# A helical minibinder against RimM: review of the interface

The starting design was a 90-residue minibinder of four helices, which lay against its target mainly through the first two. The target was ribosome maturation factor RimM from Bacteroidota.

Target sequence: MNKNAGFILGKITKPFRYSGELILWMDVDDTRPYRGIKLIWLEIRKQLVPYSILKLKPHKDRFVVQLDGVNSEEAARELCAKDIYLPIAQLPVLKGNVFYFHEVPGWTAIDLATGMELGTIKRVLDHGPYPMLEVEQEGVDLILPLPENFKIEVDREKETLKVEVPEGLVDVFKNPGTRDDEEQADDIWSLEE

Starting binder: SPDLQFAGQLKRMFDIIFAEYVEKGLSEDEAKRALAFMLFFFAKRQGVSNMYSLKYLEKLFTEAKKKFPDDPKIEEDLKEIRRLMKEAAQ

Structure prediction before any mutation:
């Protein structure tokens, strides 16, 4: 499994006792969907390595796990601090106006205020403090910000995502080479003394 | 010139989105940080690395670094912008 086909469940944190058991932390709001897992992947040297689970038991606010082939304290210590991956198919199905970033490529983006189609979502970009949508409209790539306080509407049946679009932003992407652009660039440079 | 036009396009994007971010309740500092990342990504997607655009982006990231000195993504992108500026000067 490559990293694009998985999500991070949590982390192996430390050895438990002396026979190869480990403390497993699940970085999720609800651990119940994952209490019966039989296989995990650990990220080791940027590769996902599969491990079969022999036992998984709740322990305080975390879990004790026994992995097949991990039979000593020394072997357990080598797996500490490693990220745990599961296949994307094991993510809970979301409802309402929330979505996973991997759900929406291929969906239609819609201007929430006007109902106008903005184009096909190419991907969600998670670089920086807020996500952004890359959307293709008639051969033009639009970049639409999705800060947390912007309203969205999700329709999984129609595969549409309605988003707030700042007034005038679409026009900026469609009309990049105006005289006003050159005048604004000159102002940037002339004021930098 | 196409280089000046693109730099001006970045400035228009900044002004439009900044006004909306502040209207929606983001602080000016958070809005500027978000815009620095967005505009640099847009420039990279367009394959644009002219000096006018890069100097504008460097200014945005330098200001963001002053307000968010612990954000490693700011430092990472600022290094890349400065690398591209050296290439553009050759």
């Amino acid at each position: 499994m490559n990293k694009n086909a998985g999500f991070i469940l949590g982390k192996i944190t430390k050895p438990f006792r002396y026979s190869g058991e480990l403390i497993l932390w699940m970085d999720v709001d609800d651990t119940r969907p994952y209490r019966g897992i039989k296989l995990i992947w650990l990220e080791i040297r940027k590769q996902l390595v599969p491990y079969s689970i022999l036992k998984l038991k709740p322990h305080k606010d975390r879990f004790v796990v026994q992995l097949d082939g991990v039979n000593s304290e020394e072997a357990a210590r080598e797996l500490c601090a490693k990220d745990i991956y599961l296949p994307i198919a094991q993510l809970p199905v979301l409802k309402g106006n929330v979505f996973y970033f991997h759900e929406v490529p291929g969906w239609t983006a819609i201007d929430l205020a006007t109902g106008m189609e903005l184009g096909t979502i190419k991907r969600v970009l998670d670089h920086g403090p807020y996500p952004m949508l890359e959307v293709e409209q008639e051969g033009v790539d639009l970049i639409l910000p999705l800060p947390e306080n912007f309203k969205i509407e999700v329709d999984r049946e129609k595969e549409t995502l309605k988003v707030e679009v700042p007034e005038g932003l679409v026009d900026v992407f469609k009309n990049p080479g105006t005289r006003d652009d050159e005048e604004q660039a000159d102002d940037i440079w002339s004021l930098e003394e | 010139s196409p280089d000046l036009q693109f730099a001006g396009q970045l400035k228009r994007m900044f002004d439009i989105i900044f006004a909306e971010y502040v209207e929606k309740g983001l602080s000016e500092d958070e809005a500027k940080r978000a815009l620095a990342f967005m505009l640099f990504f847009f420039a990279k997607r367009q394959g644009v690395s002219n000096m006018y655009s890069l100097k504008y982006l460097e200014k945005l990231f330098t200001e963001a670094k002053k307000k968010f000195p612990d954000d490693p993504k700011i430092e990472e992108d600022l290094k890349e912008i400065r690398r591209l500026m050296k290439e553009a000067a050759q």

Helix 1 ran past the target's Phe150, Pro166, Val172 and Phe173 toward its acidic tail, while helix 2 covered the Pro129 loop and a strand surface bearing Leu125, Met132 and Ile143. All structures were predicted, and the effect of each edit was judged from those predictions rather than measured. Each step began from the parent sequence, the best design so far, and its edits were kept only where stated.

## Helix 2 and the loop before it

The first step changed binder Ala34 to Ser, where the alanine had rested on target Tyr130. Predicted binding was essentially unchanged. Serine touched both Tyr130 and Pro129, suggesting that a second small side chain fitted about as well.

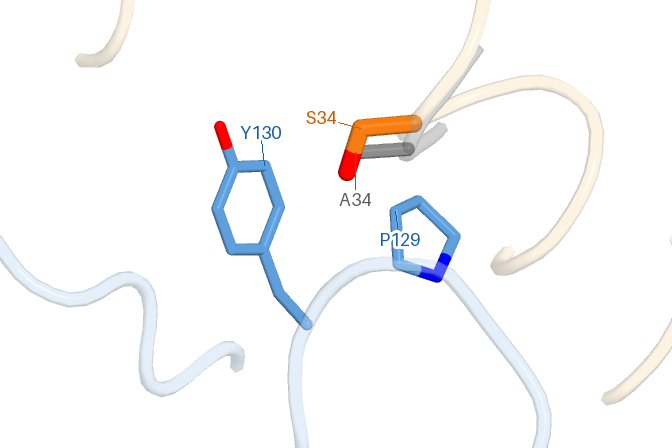
Ala34 to Ser beside target Pro129 and Tyr130, with the old side chain gray, the new one orange and target residues blue. The close-ups each come from a single predicted structure, whose polar contacts are dashed; the description keeps to bonds found in a majority of the models.

Gly25 to Pro and Glu30 to Lys came together, at binder positions that had only grazed target Asn149 and Tyr130, respectively. The pair came out behind in the prediction. Both new residues stayed peripheral, so their contacts did not explain the loss, although proline may have strained the loop.

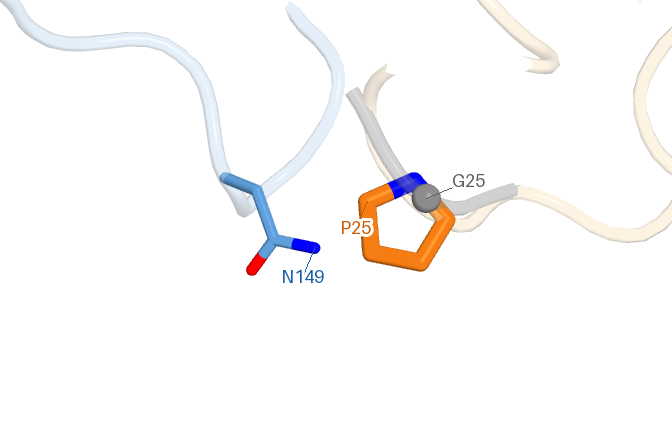
Gly25 to Pro near target Asn149.

Phe41 to Glu replaced a binder ring that had covered target Leu125, Met132 and Ile143. The result was a predicted gain, and the edit entered the parent sequence. Glutamate still lay against Leu125 and Met132, and binder Phe37 now reached target His127. The acid may have suited the nearby positive charge of target Arg123, though no salt bridge appeared.

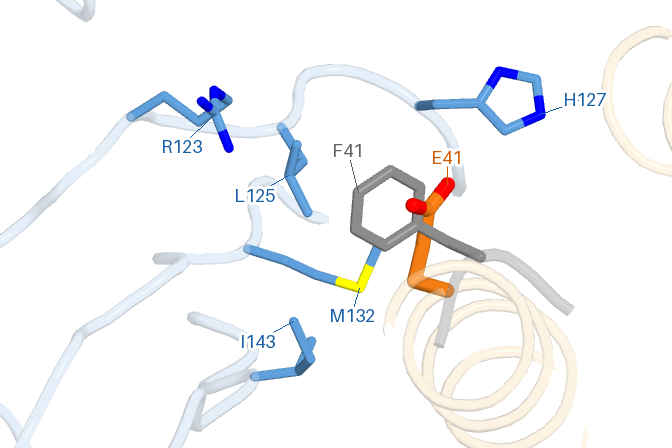
Phe41 to Glu among target Arg123, Leu125, His127, Met132 and Ile143.

## Helix 1 along Phe150 and Val172

The next step combined Tyr21 to Leu with Lys24 to Phe. The binder's tyrosine had touched target Pro145 and Phe150, while its lysine had leaned on Phe150 and made a backbone hydrogen bond to Asn149. Predicted binding was greatly reduced. Leu21 kept Phe150 but not Pro145, and Phe24 retained the lysine's contacts while adding target Glu164. Losing the tyrosine's broad ring was a plausible cause, but the two edits could not be separated.

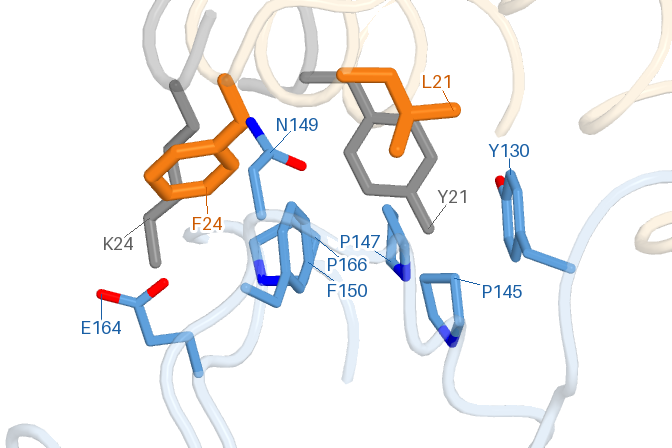
Tyr21 to Leu and Lys24 to Phe, with target Pro145, Asn149, Phe150 and Glu164.

Lys24 to Glu altered that same lysine alone, beside target Asn149 and Phe150. A predicted loss followed. Glutamate stayed on Phe150, but the hydrogen bond disappeared and its charge sat close to target Glu164, which probably repelled it.

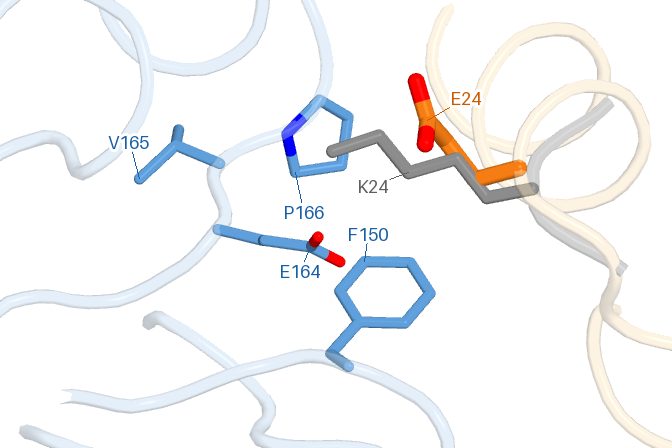
Lys24 to Glu near target Phe150 and Glu164.

Gln9 to Trp enlarged a binder residue that had touched target Pro176 and hydrogen-bonded to the backbone of Asn175 and Gly177. It came out level with the parent sequence in the prediction. Tryptophan bonded to the backbone of Val172 and Asn175 and spread over Phe173 and the adjoining loop. The extra bulk apparently added little where glutamine already engaged the backbone.

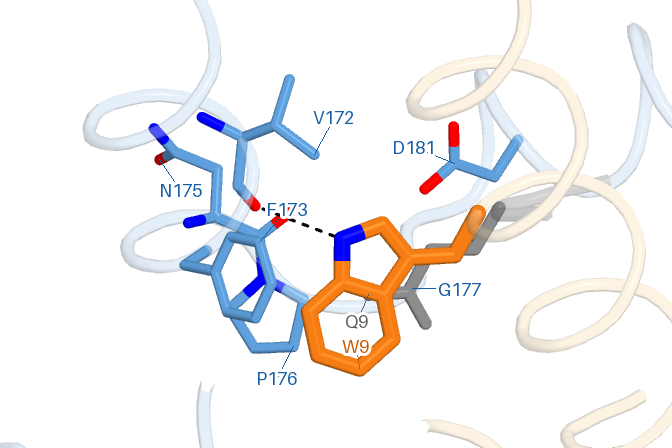
Gln9 to Trp with target Val172, Phe173, Asn175, Pro176 and Gly177.

Glu20 to Phe changed a binder residue whose only steady partner had been target Pro166. Predicted binding was improved, and the edit was carried forward. The ring lay against target Phe150, Glu164, Val165 and Pro166. It likely helped by covering a largely nonpolar patch while removing an acid from the neighborhood of Glu164.

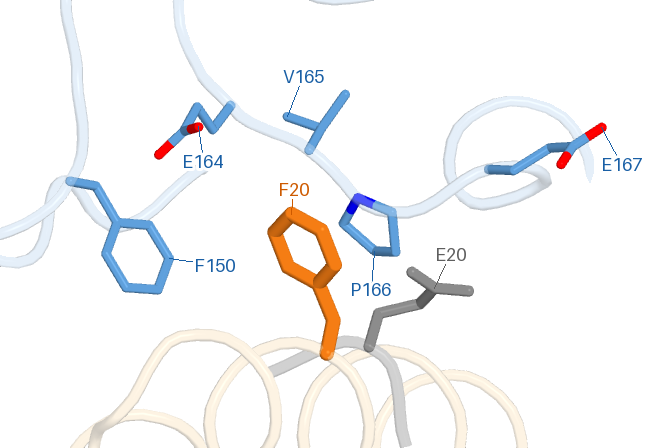
Glu20 to Phe with target Phe150, Glu164, Val165 and Pro166.

## The strand surface and its surroundings

Arg45 to Lys kept the charge of a binder residue that had formed a salt bridge with target Glu134 and touched Asp141, close to Arg123. The variant came out behind in the prediction. Lysine preserved the bridge but sat near target Lys122 as well as Arg123. Arginine's more widely spread charge may have suited this mixed patch better.

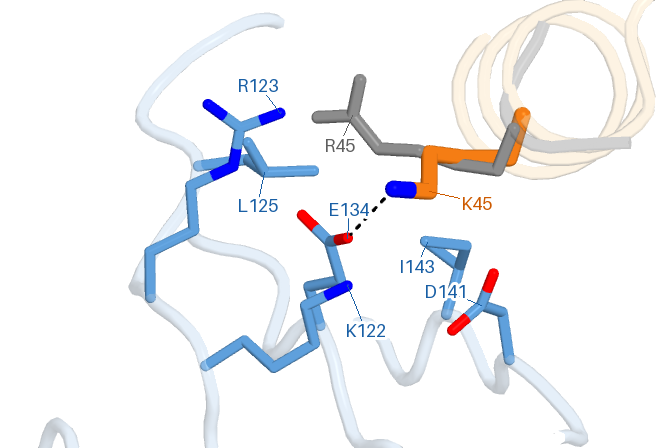
Arg45 to Lys among target Lys122, Arg123, Glu134 and Asp141.

On helix 1, Arg12 to Tyr replaced a side chain that had touched target Val172, bonded to the Asn175 backbone and paired with Asp181. The prediction showed no appreciable change. Tyrosine met Val172 and Arg179 without either polar link, suggesting that those links were worth little or that the new packing offset their loss.

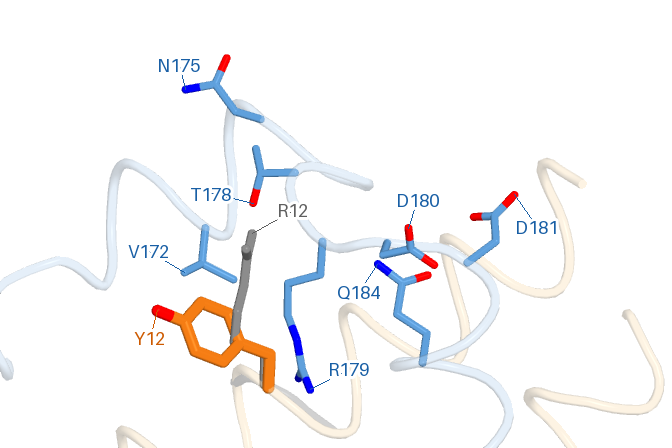
Arg12 to Tyr near target Val172, Asn175, Arg179 and Asp181.

Arg33 to Leu and Phe42 to Glu shared a step. The binder's arginine had rested on target Pro129, and its phenylalanine on Phe173. The predicted loss was large. Leu33 still met Pro129, while Glu42 lay against Ile143 and Phe173. Placing a charge between those hydrophobic side chains was the likelier cost, though neither edit was tested alone.

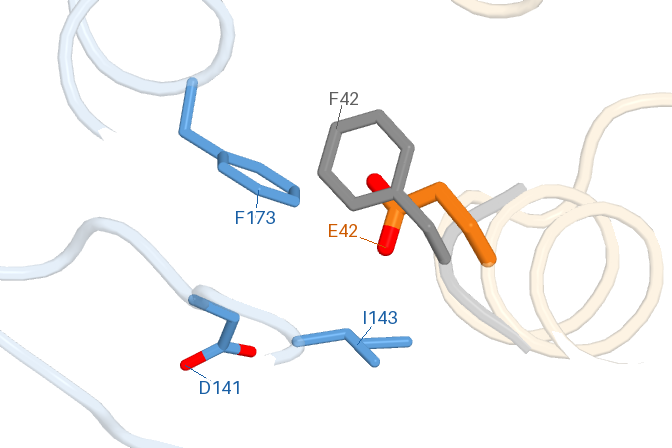
Phe42 to Glu with target Asp141, Ile143 and Phe173.

## The target's loops and acidic tail

Leu4 to Pro was paired with Phe37 to Arg. Binder Leu4 had touched target Ala185, and Phe37 had lain along target His127, Gly128 and Pro129. This design came out far behind in the prediction. Pro4 met Glu182 instead, Arg37 only skimmed the loop, and binder Asp77 lost its hydrogen bond to His127. The loop may have needed a flat ring against it, but proline could also have disturbed helix 1.

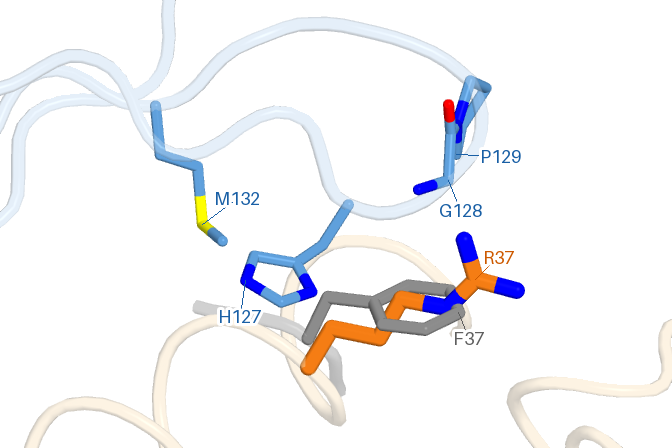
Phe37 to Arg beside target His127, Gly128, Pro129 and Met132.

Phe20 to Lys came with Glu76 to Asp. The binder's ring had covered target Phe150 and Glu164 through Pro166, whereas Glu76 had scarcely reached His127. Predicted binding was reduced. Lys20 kept only Phe150 and Pro166, and Asp76 made no lasting contact. This agreed with the earlier preference for a ring at position 20, although the second edit might have contributed.

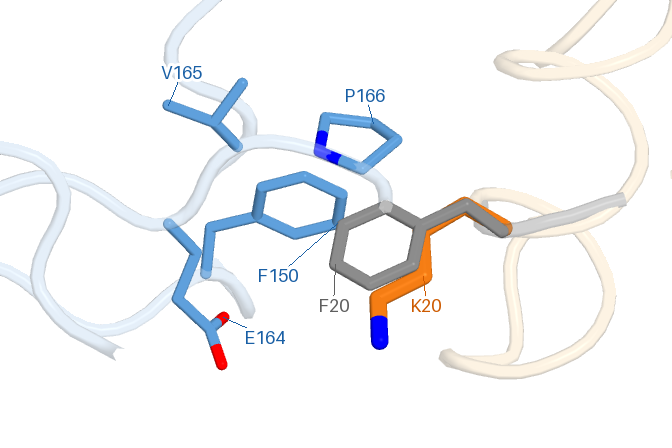
Phe20 to Lys with target Phe150, Glu164, Val165 and Pro166.

Gly8 to Leu and Ala34 to Glu enlarged two small binder residues. Glycine had brushed target Asp181, Gln184 and Ala185, and alanine had sat on Tyr130. Together the edits brought a large predicted loss. Leu8 met Asp181, Glu34 remained on Tyr130, and neighboring binder Arg33 lost hold of target Pro129. Since serine had been tolerated at position 34, glutamate's size or charge was a possible cause, as was leucine's placement against an acid.

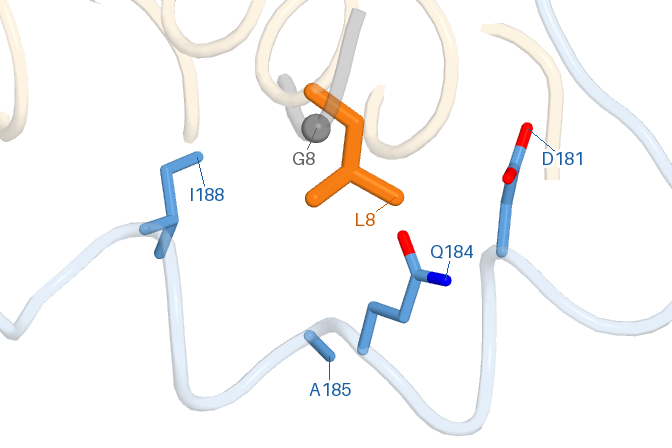
Gly8 to Leu near target Asp181, Gln184, Ala185 and Ile188.

Gln46 to Phe altered a helix 2 residue that had only fleeting contact with target Asp141. In the prediction it fell behind the parent sequence. The ring was no more engaged than glutamine, and binder Glu41 lost contact with target Ile143. The cause was unclear, though a hydrophobic group without a partner presumably offered little.

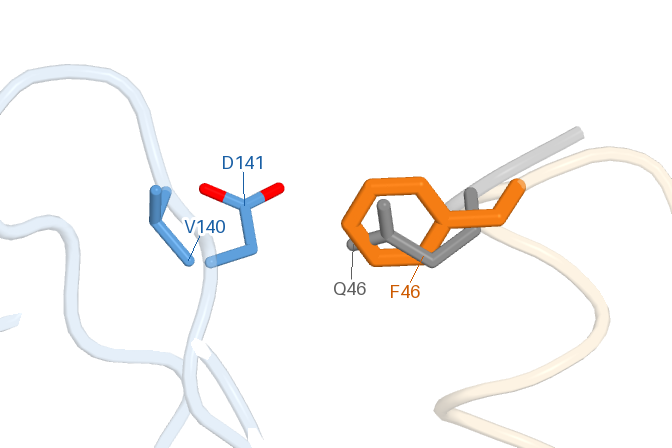
Gln46 to Phe near target Val140 and Asp141.

Gly8 to Arg was combined with Met13 to Leu. The binder's glycine had lain at the fringe of the tail, and its methionine against target Val172 and Phe173. The pair came out ahead in the prediction, and both edits were kept. Leu13 held the same partners, while Arg8 just grazed Glu182 and Ala185. Elsewhere, binder Ile16 regained target Leu169 and binder Glu30 hydrogen-bonded to Tyr130. Attraction to the acidic tail or a better fit by leucine could have been responsible, but neither was isolated.

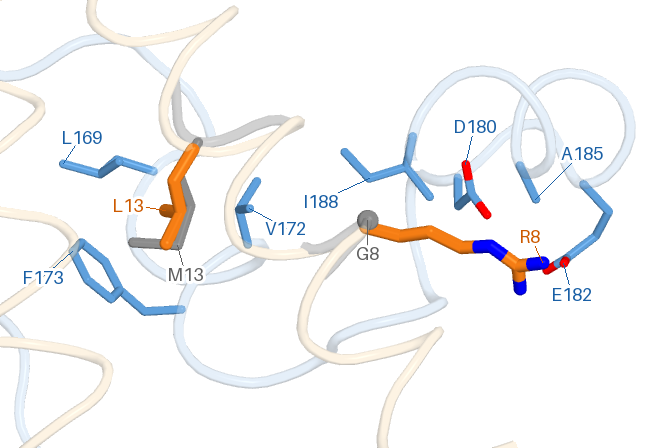
Gly8 to Arg and Met13 to Leu, with target Leu169, Val172, Phe173, Glu182 and Ala185.

Arg12 to Ala shortened a binder side chain that by then only brushed target Val172 and Asn175 through Gly177. Predicted binding stayed about the same. Alanine made slight contact with Val172, and the bond from binder Glu30 to Tyr130 disappeared. Together with the tyrosine result, this suggested that position 12 contributed little.

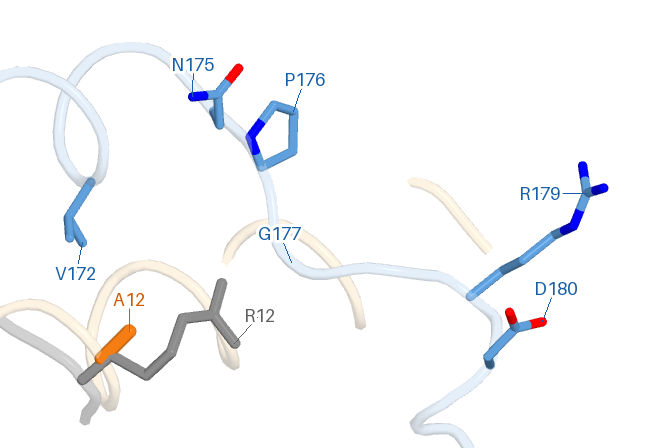
Arg12 to Ala near target Val172, Asn175, Pro176 and Gly177.

## The whole interface

The best design carried Gly8 to Arg, Met13 to Leu, Glu20 to Phe and Phe41 to Glu. It came out far ahead of the starting design in the prediction, and its interface was modelled with confidence.

Final binder: SPDLQFARQLKRLFDIIFAFYVEKGLSEDEAKRALAFMLFEFAKRQGVSNMYSLKYLEKLFTEAKKKFPDDPKIEEDLKEIRRLMKEAAQ

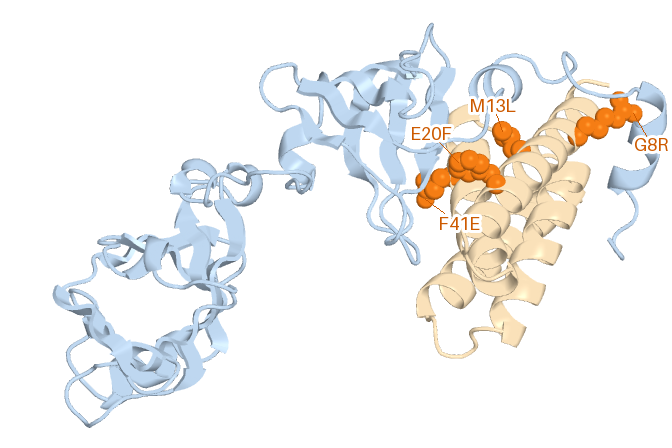
The final complex, with the target pale blue, the binder pale orange and the side chains that differ from the start as orange spheres.

On the binder, the predictions favored an aromatic ring at position 20 against target Phe150 and Pro166, glutamate over phenylalanine at 41, and arginine over lysine at 45 opposite target Glu134. Less certainly, because the evidence came from paired edits, they favored aromatic residues at 21, 37 and 42, a small residue at 34, and Arg8 together with Leu13. Positions 9 and 12 tolerated the replacements tried.

The predictions argued against an acid at binder position 24 near target Glu164, and against phenylalanine at the peripheral position 46. Paired edits also cast doubt on glutamate at 34 or 42, lysine at 20, arginine at 37, and proline at 4 or 25. Charge appeared to depend closely on its surroundings: glutamate brought a predicted gain at 41, near a basic target residue, yet was part of a large predicted loss one position away, between hydrophobic ones.